The target is an RNA-binding S4 domain-containing protein from Actinomycetaceae, or possibly one domain of it. Its site spans a stretch of helix, several strands and nearby loops, with many acidic side chains among small hydrophobic patches.

Target sequence: MTTPQAPDPAYPSVPVRGEIKLGQFLKLANLVEDGSEARVAVQSGDVLVNGEVETRRGHHLSDGDVVEVDLPTGADGAVVALRD

Starting antibody Fv: VH: QVQLVQSGAEVKKPGSSVKVSCKASGYTFTRYDISWVRQAPGQGLEYLGYIIPIVGRTNYNEKFKGRVTITADKSTSTAYMELSSLRSEDTAVYYCARENLGLEKRGAIDVWGQGTMVTVSS VL: DVVMTQSPLSLPVTLGQPASISCRSSQSLEVELGNNFLNWFQQRPGQSPRRLIYKASNRVSGVPDRFSGSGSGTDFTLKISRVEAEDVGVYYCMQSLKSPKTFGQGTKLEIK

Structure prediction before any mutation:
């Protein structure tokens, strides 16, 4: 008899109205503290969009995009959920 | 212990398909991507693509697009790679590997399965 | 695709001597704040590859300190300061900045 393991944690879906750029989303989703941290993370290549390194804060995100940040304290991530 | 255990060797005829499984253990399956890499006998390594298991999103090397399908089953912590329309040049060892998204190895492949030999012969 | 070119392809080395492997990419692997997305892997005979170096110069935990990586932009080097018998195998560089990820052809290191 085996006890079920706890389910894997999921990335939060972060609702967004209209268009959003990567730098704005990182702050909105609390993946970074502020614009300075967003700039450093993106320009260091520590941010992935759908598993690919993205180096431009002005990159436009689409519905369902998975944004991940590679931090010394660990990886964290969120999913873009475009809303009306 | 972090492990990726693959299904056994396969012998296939040209034109058929093969599906290789990759069972993960020792870590939270949805926190890391699973990629697939192959190695023809005596040759180098070739990247096929990856899946982001938490959302099921895939990305494929354009060379294999249309013939490769990568899937994941979160409930069994198992990834799959299916390659269709097999040719003799698809004879290779196929590896699954865990991609490090951040914690330890910063966006690079860090744990490999044992490999699955797929032989395509006419 | 980013083309990765290794040299030499075959590297016979006397036990205890240094070894050096070059990897050149067709596009820069350096991002604005200086990270270089170049990895080195070792594949011992009959085994799966294992990663040695990430981001050009960072040694993976558990990898002996006789392995070191250097370089930036398009030119990278893996060095083994004193080759040991267990270092026999094929070494691959891999870029991880652009999709698809691509490997060099491999360098076969042998004890002569």
């Amino acid at each position: 008899m085996t006890t079920p393991q706890a389910p894997d944690p999921a990335y939060p879906s972060v609702p967004v109205r209209g268009e959003i750029k990567l730098g704005q989303f990182l702050k909105l989703a609390n993946l970074v503290e502020d614009g300075s941290e967003a700039r450093v993370a993106v320009q260091s290549g520590d941010v992935l969009v759908n598993g690919e390194v993205e180096t431009r804060r002005g990159h436009h995100l689409s519905d369902g995009d998975v944004v991940e940040v590679d931090l010394p304290t660990g990886a964290d991530g969120a999913v873009v959920a475009l809303r009306d | 212990q972090v492990q990726l255990v693959q299904s056994g060797a396969e012998v296939k005829k040209p034109g058929s398909s093969v599906k290789v499984s990759c069972k993960a253990s020792g870590y939270t399956f949805t926190r890391y991507d699973i990629s697939w890499v192959r190695q023809a006998p005596g040759q180098g390594l070739e990247y096929l693509g990856y899946i982001i298991p938490i959302v099921g999103r895939t990305n494929y090397n354009e060379k294999f697009k249309g013939r490769v399908t990568i899937t994941a089953d979160k409930s069994t912590s198992t990834a799959y790679m299916e390659l269709s329309s097999l040719r003799s040049e698809d004879t290779a060892v196929y590896y699954c590997a865990r991609e490090n998204l951040g914690l330890e190895k910063r966006g690079a492949i860090d744990v490999w399965g044992q490999g699955t030999m797929v032989t395509v012969s006419s | 695709d980013v083309v990765m070119t290794q040299s030499p392809l075959s590297l016979p080395v006397t036990l205890g001597q240094p070894a050096s492997i070059s990897c050149r990419s067709s596009q820069s692997l350096e991002v604005e704040l200086g990270n270089n997305f170049l990895n080195w892997f070792q594949q011992r005979p009959g085994q799966s590859p294992r990663r040695l170096i990430y981001k050009a110069s960072n040694r993976v935990s558990g990898v002996p300190d006789r392995f070191s990586g250097s370089g930036s932009g398009t030119d990278f080097t893996l060095k083994i300061s004193r080759v040991e018998a267990e270092d026999v195998g094929v070494y691959y560089c891999m870029q991880s900045l652009k999709s698809p990820k691509t490997f060099g052809q491999g360098t076969k290191l042998e004890i002569k």

All structures and binding effects here come from computation, not measurement. Binder residues carry H: or L: for the heavy or light chain, numbered sequentially along each, and unprefixed residues are the target's. Each step is made on the best design so far, the incumbent.

Q: Is binding predicted to be increased, decreased or unchanged by H:R57Y/L:L97D?

A: Greatly decreased. In the starting design, H:Arg57 hydrogen-bonds to Asn50 and L:Leu97 rests against Val53. The variant cannot be placed reliably, so its contacts are unknown. Removing a positive charge and adding a negative one plausibly suits this acidic surface poorly.

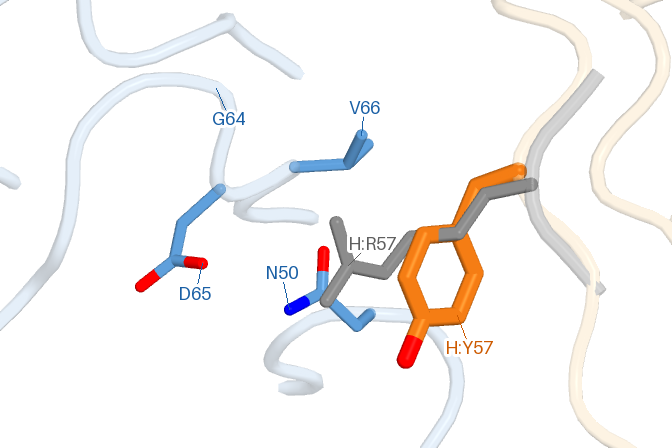
H:R57Y near Asn50 and Asp65, with the old side chain gray, the new one orange and target residues blue. Dashes in these pictures mark polar contacts in a single prediction; the discussion ignores those that don't recur across predictions.

Q: Would L:F37M/L:K101R be expected to bind better or worse than the incumbent?

A: Far better, and both changes carry forward. L:Met37 lies against Gly45 as the phenylalanine did, while L:Arg101 hydrogen-bonds to the Gly51 backbone, where lysine had no lasting contact. The pose also shifts, bringing H:Thr28 and H:Arg31 into hydrogen bonds with the backbones of Asp8 and Pro9, respectively. Arginine's reach may help, though this step cannot separate the changes.

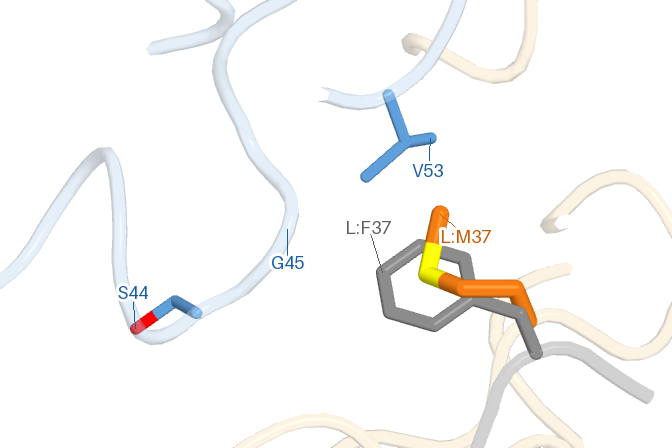
L:F37M near Ser44, Gly45 and Val53.

Q: Does L:L33T/L:N35D strengthen binding?

A: No, predicted binding gets much weaker. The incumbent's L:Leu33 covers Val40 and Gln43 on the helix, and L:Asn35 hydrogen-bonds to the Ser44 backbone. No dependable pose emerges for the variant, but threonine offers less hydrophobic surface, and aspartate lacks asparagine's hydrogen-bond donor.

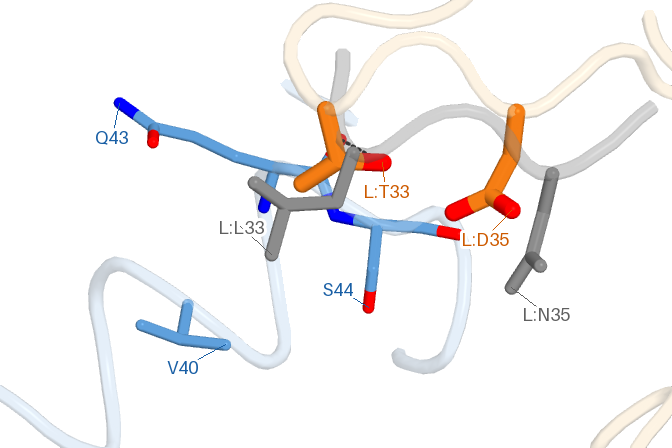
L:L33T/L:N35D near Val40, Gln43 and Ser44.

Q: So if I introduce H:Y50H/L:N35T, does binding go down?

A: Yes, it is predicted to drop sharply. H:His50 keeps tyrosine's bond to the Asn50 backbone and its fit against Gly51 and Glu52, but loses the hydrogen bond to Glu52. L:Thr35 touches Ser44 without bonding to its backbone. Both replacements may be too short to reach those partners.

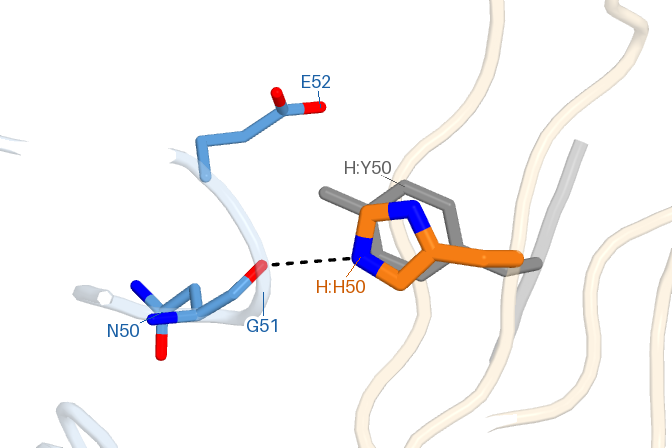
H:Y50H near Asn50, Gly51 and Glu52.

Q: The claim is that H:E99L/L:E30Q binds better than the incumbent. Agree or disagree?

A: Agree, it is predicted to bind far better and becomes the incumbent. Neither position touches the target steadily, before or after, so their own contacts do not explain this. Elsewhere, H:Lys105 gains a salt bridge to Asp46 and a backbone hydrogen bond to Asp70. Shedding negative charge may ease repulsion or let the third heavy-chain loop resettle.

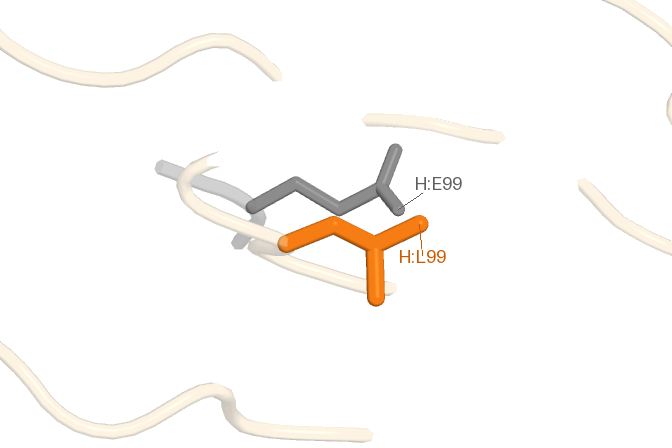
H:E99L, with no target residue close enough to draw.

Q: How would you classify binding after H:K105R/L:M37F: increased, decreased or unchanged?

A: Essentially unchanged in the prediction, so the incumbent stays. H:Arg105 preserves the Asp46 salt bridge and extends to Pro72, while L:Phe37 touches Val53 as well as Gly45. The restored phenylalanine has no apparent cost, hinting that L:Arg101 mattered more in the second step.

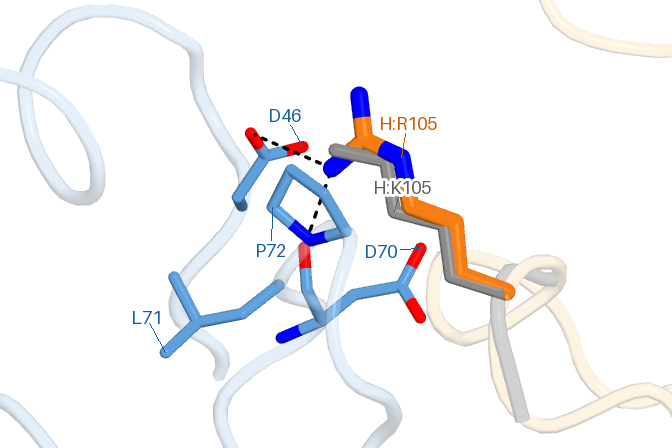
H:K105R near Asp46, Asp70, Leu71 and Pro72.

Q: Would H:G102R/H:K105L bind better or worse than the incumbent?

A: Worse, as modelled. Where glycine only grazed Asp70, H:Arg102 forms a salt bridge with Glu68 and a hydrogen bond to Tyr11. However, H:Arg106 loses its own bond to Tyr11, H:Leu103 leaves Leu48 and Glu68, and H:Leu105 cannot pair with Asp46. The new arginine may be displacing useful neighbors.

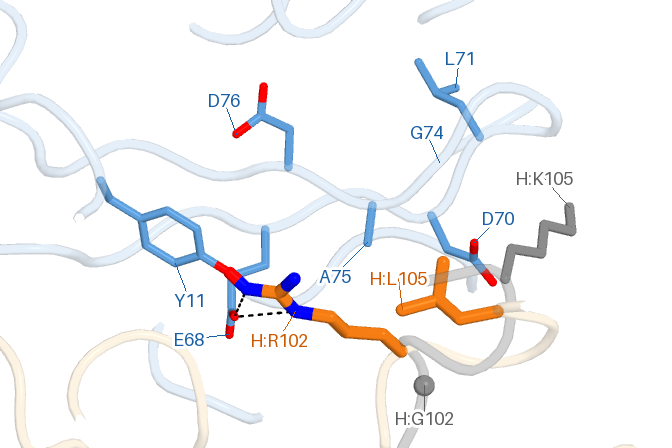
H:G102R/H:K105L near Tyr11, Glu68, Asp70 and Ala75.

Q: Does H:T28S/L:R101A tighten the hold on the target?

A: No, computed binding gets weaker. H:Ser28 retains threonine's hydrogen bond to the Asp8 backbone. H:Tyr50, though, stops leaning on Glu52, and L:Ala101 gives up the bond to Gly51. The missing arginine seems the likelier cause.

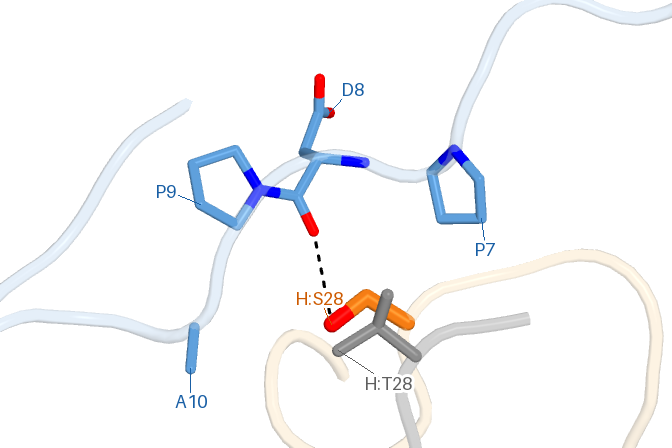
H:T28S near Pro7, Asp8 and Pro9.

Q: If I make H:T28K/L:N35D, does binding fall?

A: Yes, predicted binding falls steeply. H:Lys28 and L:Asp35 merely brush Asp8 and Ser44, whose backbones their predecessors hydrogen-bonded. The pose shifts, and H:Arg31 loses its salt bridge to Asp76. Both sites probably suit a compact, neutral hydrogen-bond donor.

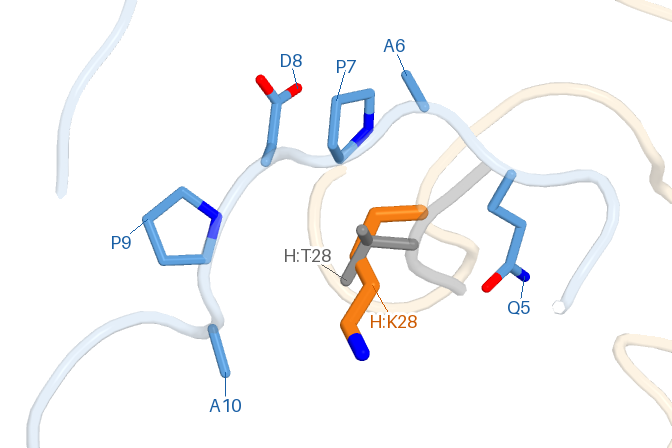
H:T28K near Pro7, Asp8, Pro9 and Ala10.

Q: Suppose H:R57I/L:L33N is said to beat the incumbent. Agree or disagree?

A: Disagree; it is expected to bind far worse. In the incumbent, H:Arg57 pairs with Asp65 and hydrogen-bonds to Asn50 and the backbones of Asp63 and Gly64. Isoleucine, with no polar group, just sits against Asn50. L:Asn33 gains a hydrogen bond to Ser44 but abandons leucine's hydrophobic contact with Val40. Either loss could matter.

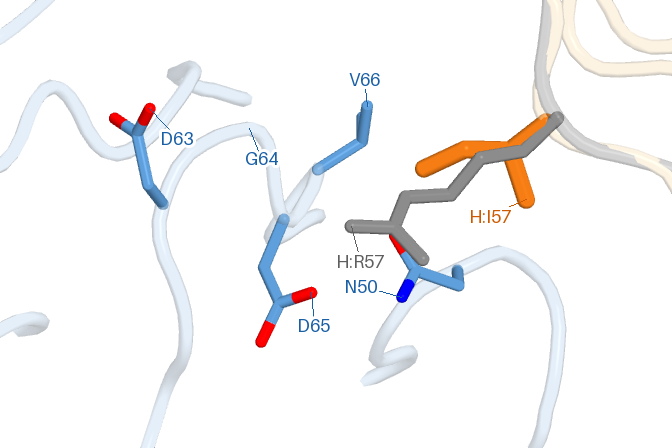
H:R57I near Asn50, Asp63, Gly64 and Asp65.

Q: With H:Y50S/L:V31H, is modelled binding increased, decreased or unchanged?

A: Decreased, by a lot. The variant's placement is too uncertain to read contacts from. Serine probably cannot replace the ring of H:Tyr50 over Gly51 and Glu52, and histidine may fit poorly where L:Val31 meets Ser44, Gly45 and Thr55.

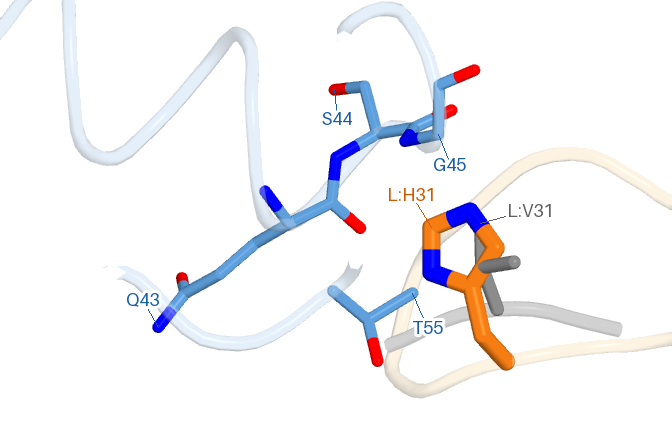
L:V31H laid onto the incumbent's pose, near Ser44, Gly45 and Thr55.

Q: Would H:R31K/H:G102P hold the target better or worse than the incumbent?

A: Worse, by prediction. H:Lys31 keeps the bond to the Pro9 backbone but pairs with Asp8 instead of Asp76. H:Pro102 adds contact with Asp46, Leu48 and Asp70, while H:Lys105 loses its bonds to Asp46 and Asp70. Proline may restrict a loop shape that glycine allows.

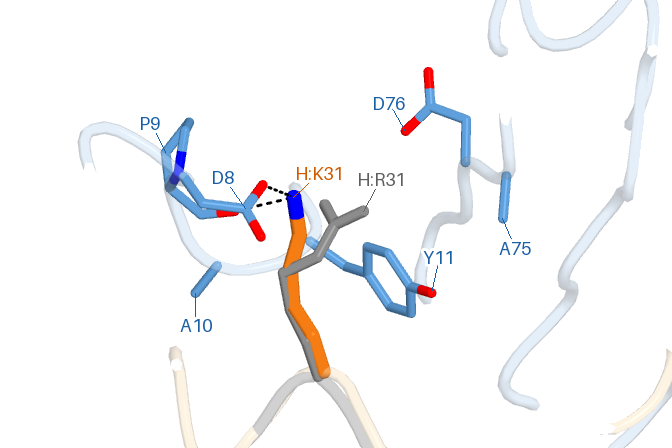
H:R31K near Asp8, Pro9, Tyr11 and Asp76.

Q: Does H:Y50H/L:V31F make binding stronger?

A: No, it is computed to be much weaker. H:His50 again lacks the hydrogen bond to Glu52. L:Phe31 keeps valine's contacts and adds Gln43, yet H:Thr28 and H:Arg31 lose hydrogen bonds to the Asp8–Tyr11 stretch. Similar losses in the earlier H:Y50H step cast suspicion on the histidine without clearing the phenylalanine.

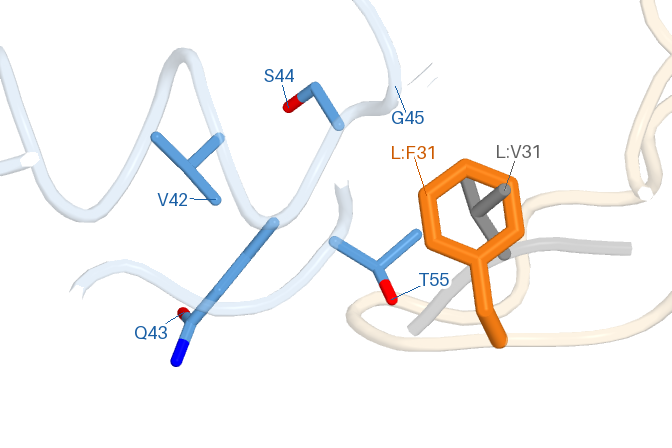
L:V31F near Gln43, Ser44, Gly45 and Thr55.

Q: So with H:R31Y/L:R101L, does binding go down?

A: Yes, the prediction is a large drop. H:Tyr31 touches only Pro9, giving up arginine's hydrogen bonds and its Asp76 salt bridge. L:Leu101 loses the bond to Gly51, and H:Tyr50 lets go of Glu52. These neutral replacements likely miss arginine's combination of charge and hydrogen bonding.

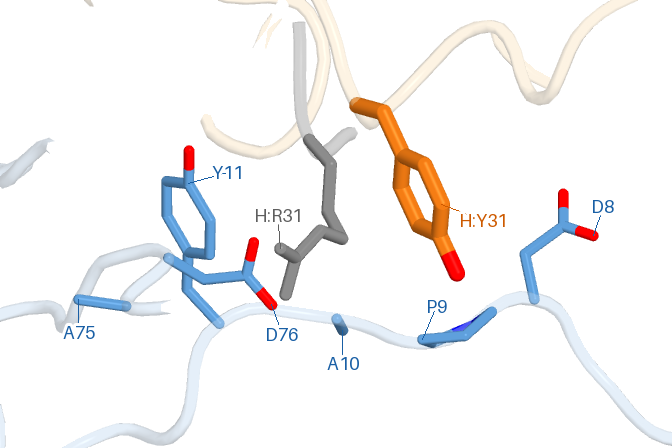
H:R31Y near Asp8, Pro9, Tyr11 and Asp76.

Q: The claim is that H:I52L/H:K105G improves on the incumbent. Agree or disagree?

A: Disagree; predicted binding is about equal, and the incumbent stays. H:Leu52 keeps contact with Asn50 but loses Val66. H:Gly105 forfeits the Asp46 salt bridge while its backbone still bonds to Asp70. Lysine and arginine make that backbone bond too, whereas leucine does not, so it may matter more than the charge.

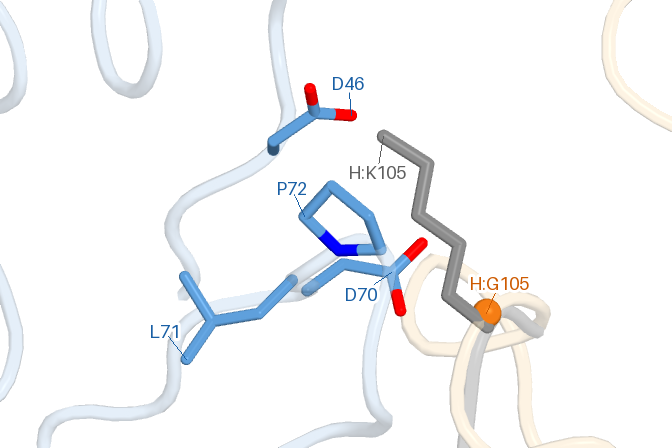
H:K105G near Asp46, Asp70 and Leu71.

Q: Does H:L101M/L:K55S leave predicted binding increased, decreased or unchanged?

A: Strongly decreased, with no trustworthy pose to inspect. In the incumbent, H:Leu101 hardly reaches Leu48, whereas L:Lys55 forms salt bridges with Asp46 and Asp70. Losing the lysine is the more plausible cause.

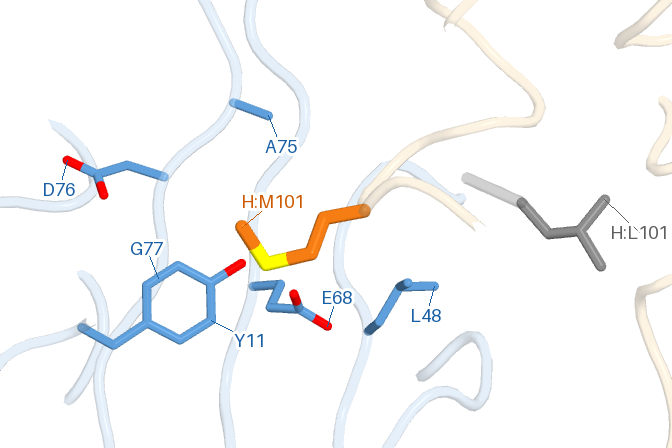
H:L101M laid onto the incumbent's pose, near Tyr11, Leu48, Glu68 and Ala75.

The best design overall is H:E99L/L:E30Q/L:F37M/L:K101R, which has a confidently modelled interface and is predicted to bind far better than the start.

Final sequences: VH: QVQLVQSGAEVKKPGSSVKVSCKASGYTFTRYDISWVRQAPGQGLEYLGYIIPIVGRTNYNEKFKGRVTITADKSTSTAYMELSSLRSEDTAVYYCARLNLGLEKRGAIDVWGQGTMVTVSS VL: DVVMTQSPLSLPVTLGQPASISCRSSQSLQVELGNNMLNWFQQRPGQSPRRLIYKASNRVSGVPDRFSGSGSGTDFTLKISRVEAEDVGVYYCMQSLKSPRTFGQGTKLEIK

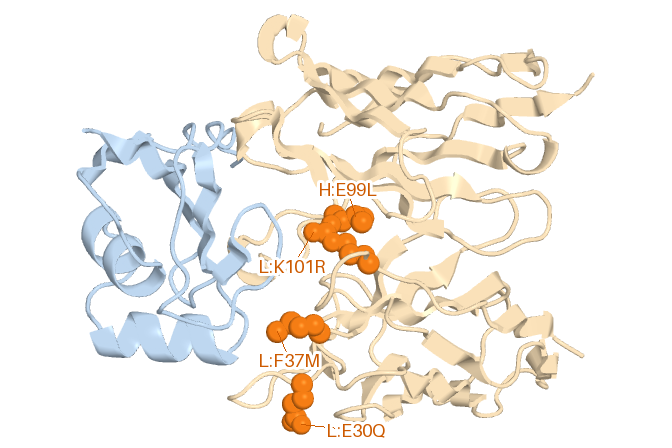
The whole final complex, with the target pale blue, the binder pale orange and side chains that differ from the start as orange spheres.

What does this target want? Because every step pairs its changes, single-position preferences remain inferences. The predictions favor positive side chains with well-placed partners: H:Arg31 at Asp76, H:Arg57 at Asp65, L:Lys55 at Asp46 and Asp70, and L:Arg101 at the Gly51 backbone. They also favor neutral residues over the pair of glutamates at H:99 and L:30, outside direct contact.

Around those charges, the predictions favor H:Tyr50, an aromatic long enough to hydrogen-bond to Glu52, and a neutral donor, L:Asn35, for the Ser44 backbone. Aliphatic L:Val31 and L:Leu33 suit the helix, a small hydroxyl side chain at H:28 reaches the Asp8 backbone, and glycine suits H:102. There appears to be some latitude at H:52, H:105 and L:37. The things to avoid are new acidic residues at the interface, shortened side chains that miss their polar partners, and added bulk that gains contacts at its neighbors' expense.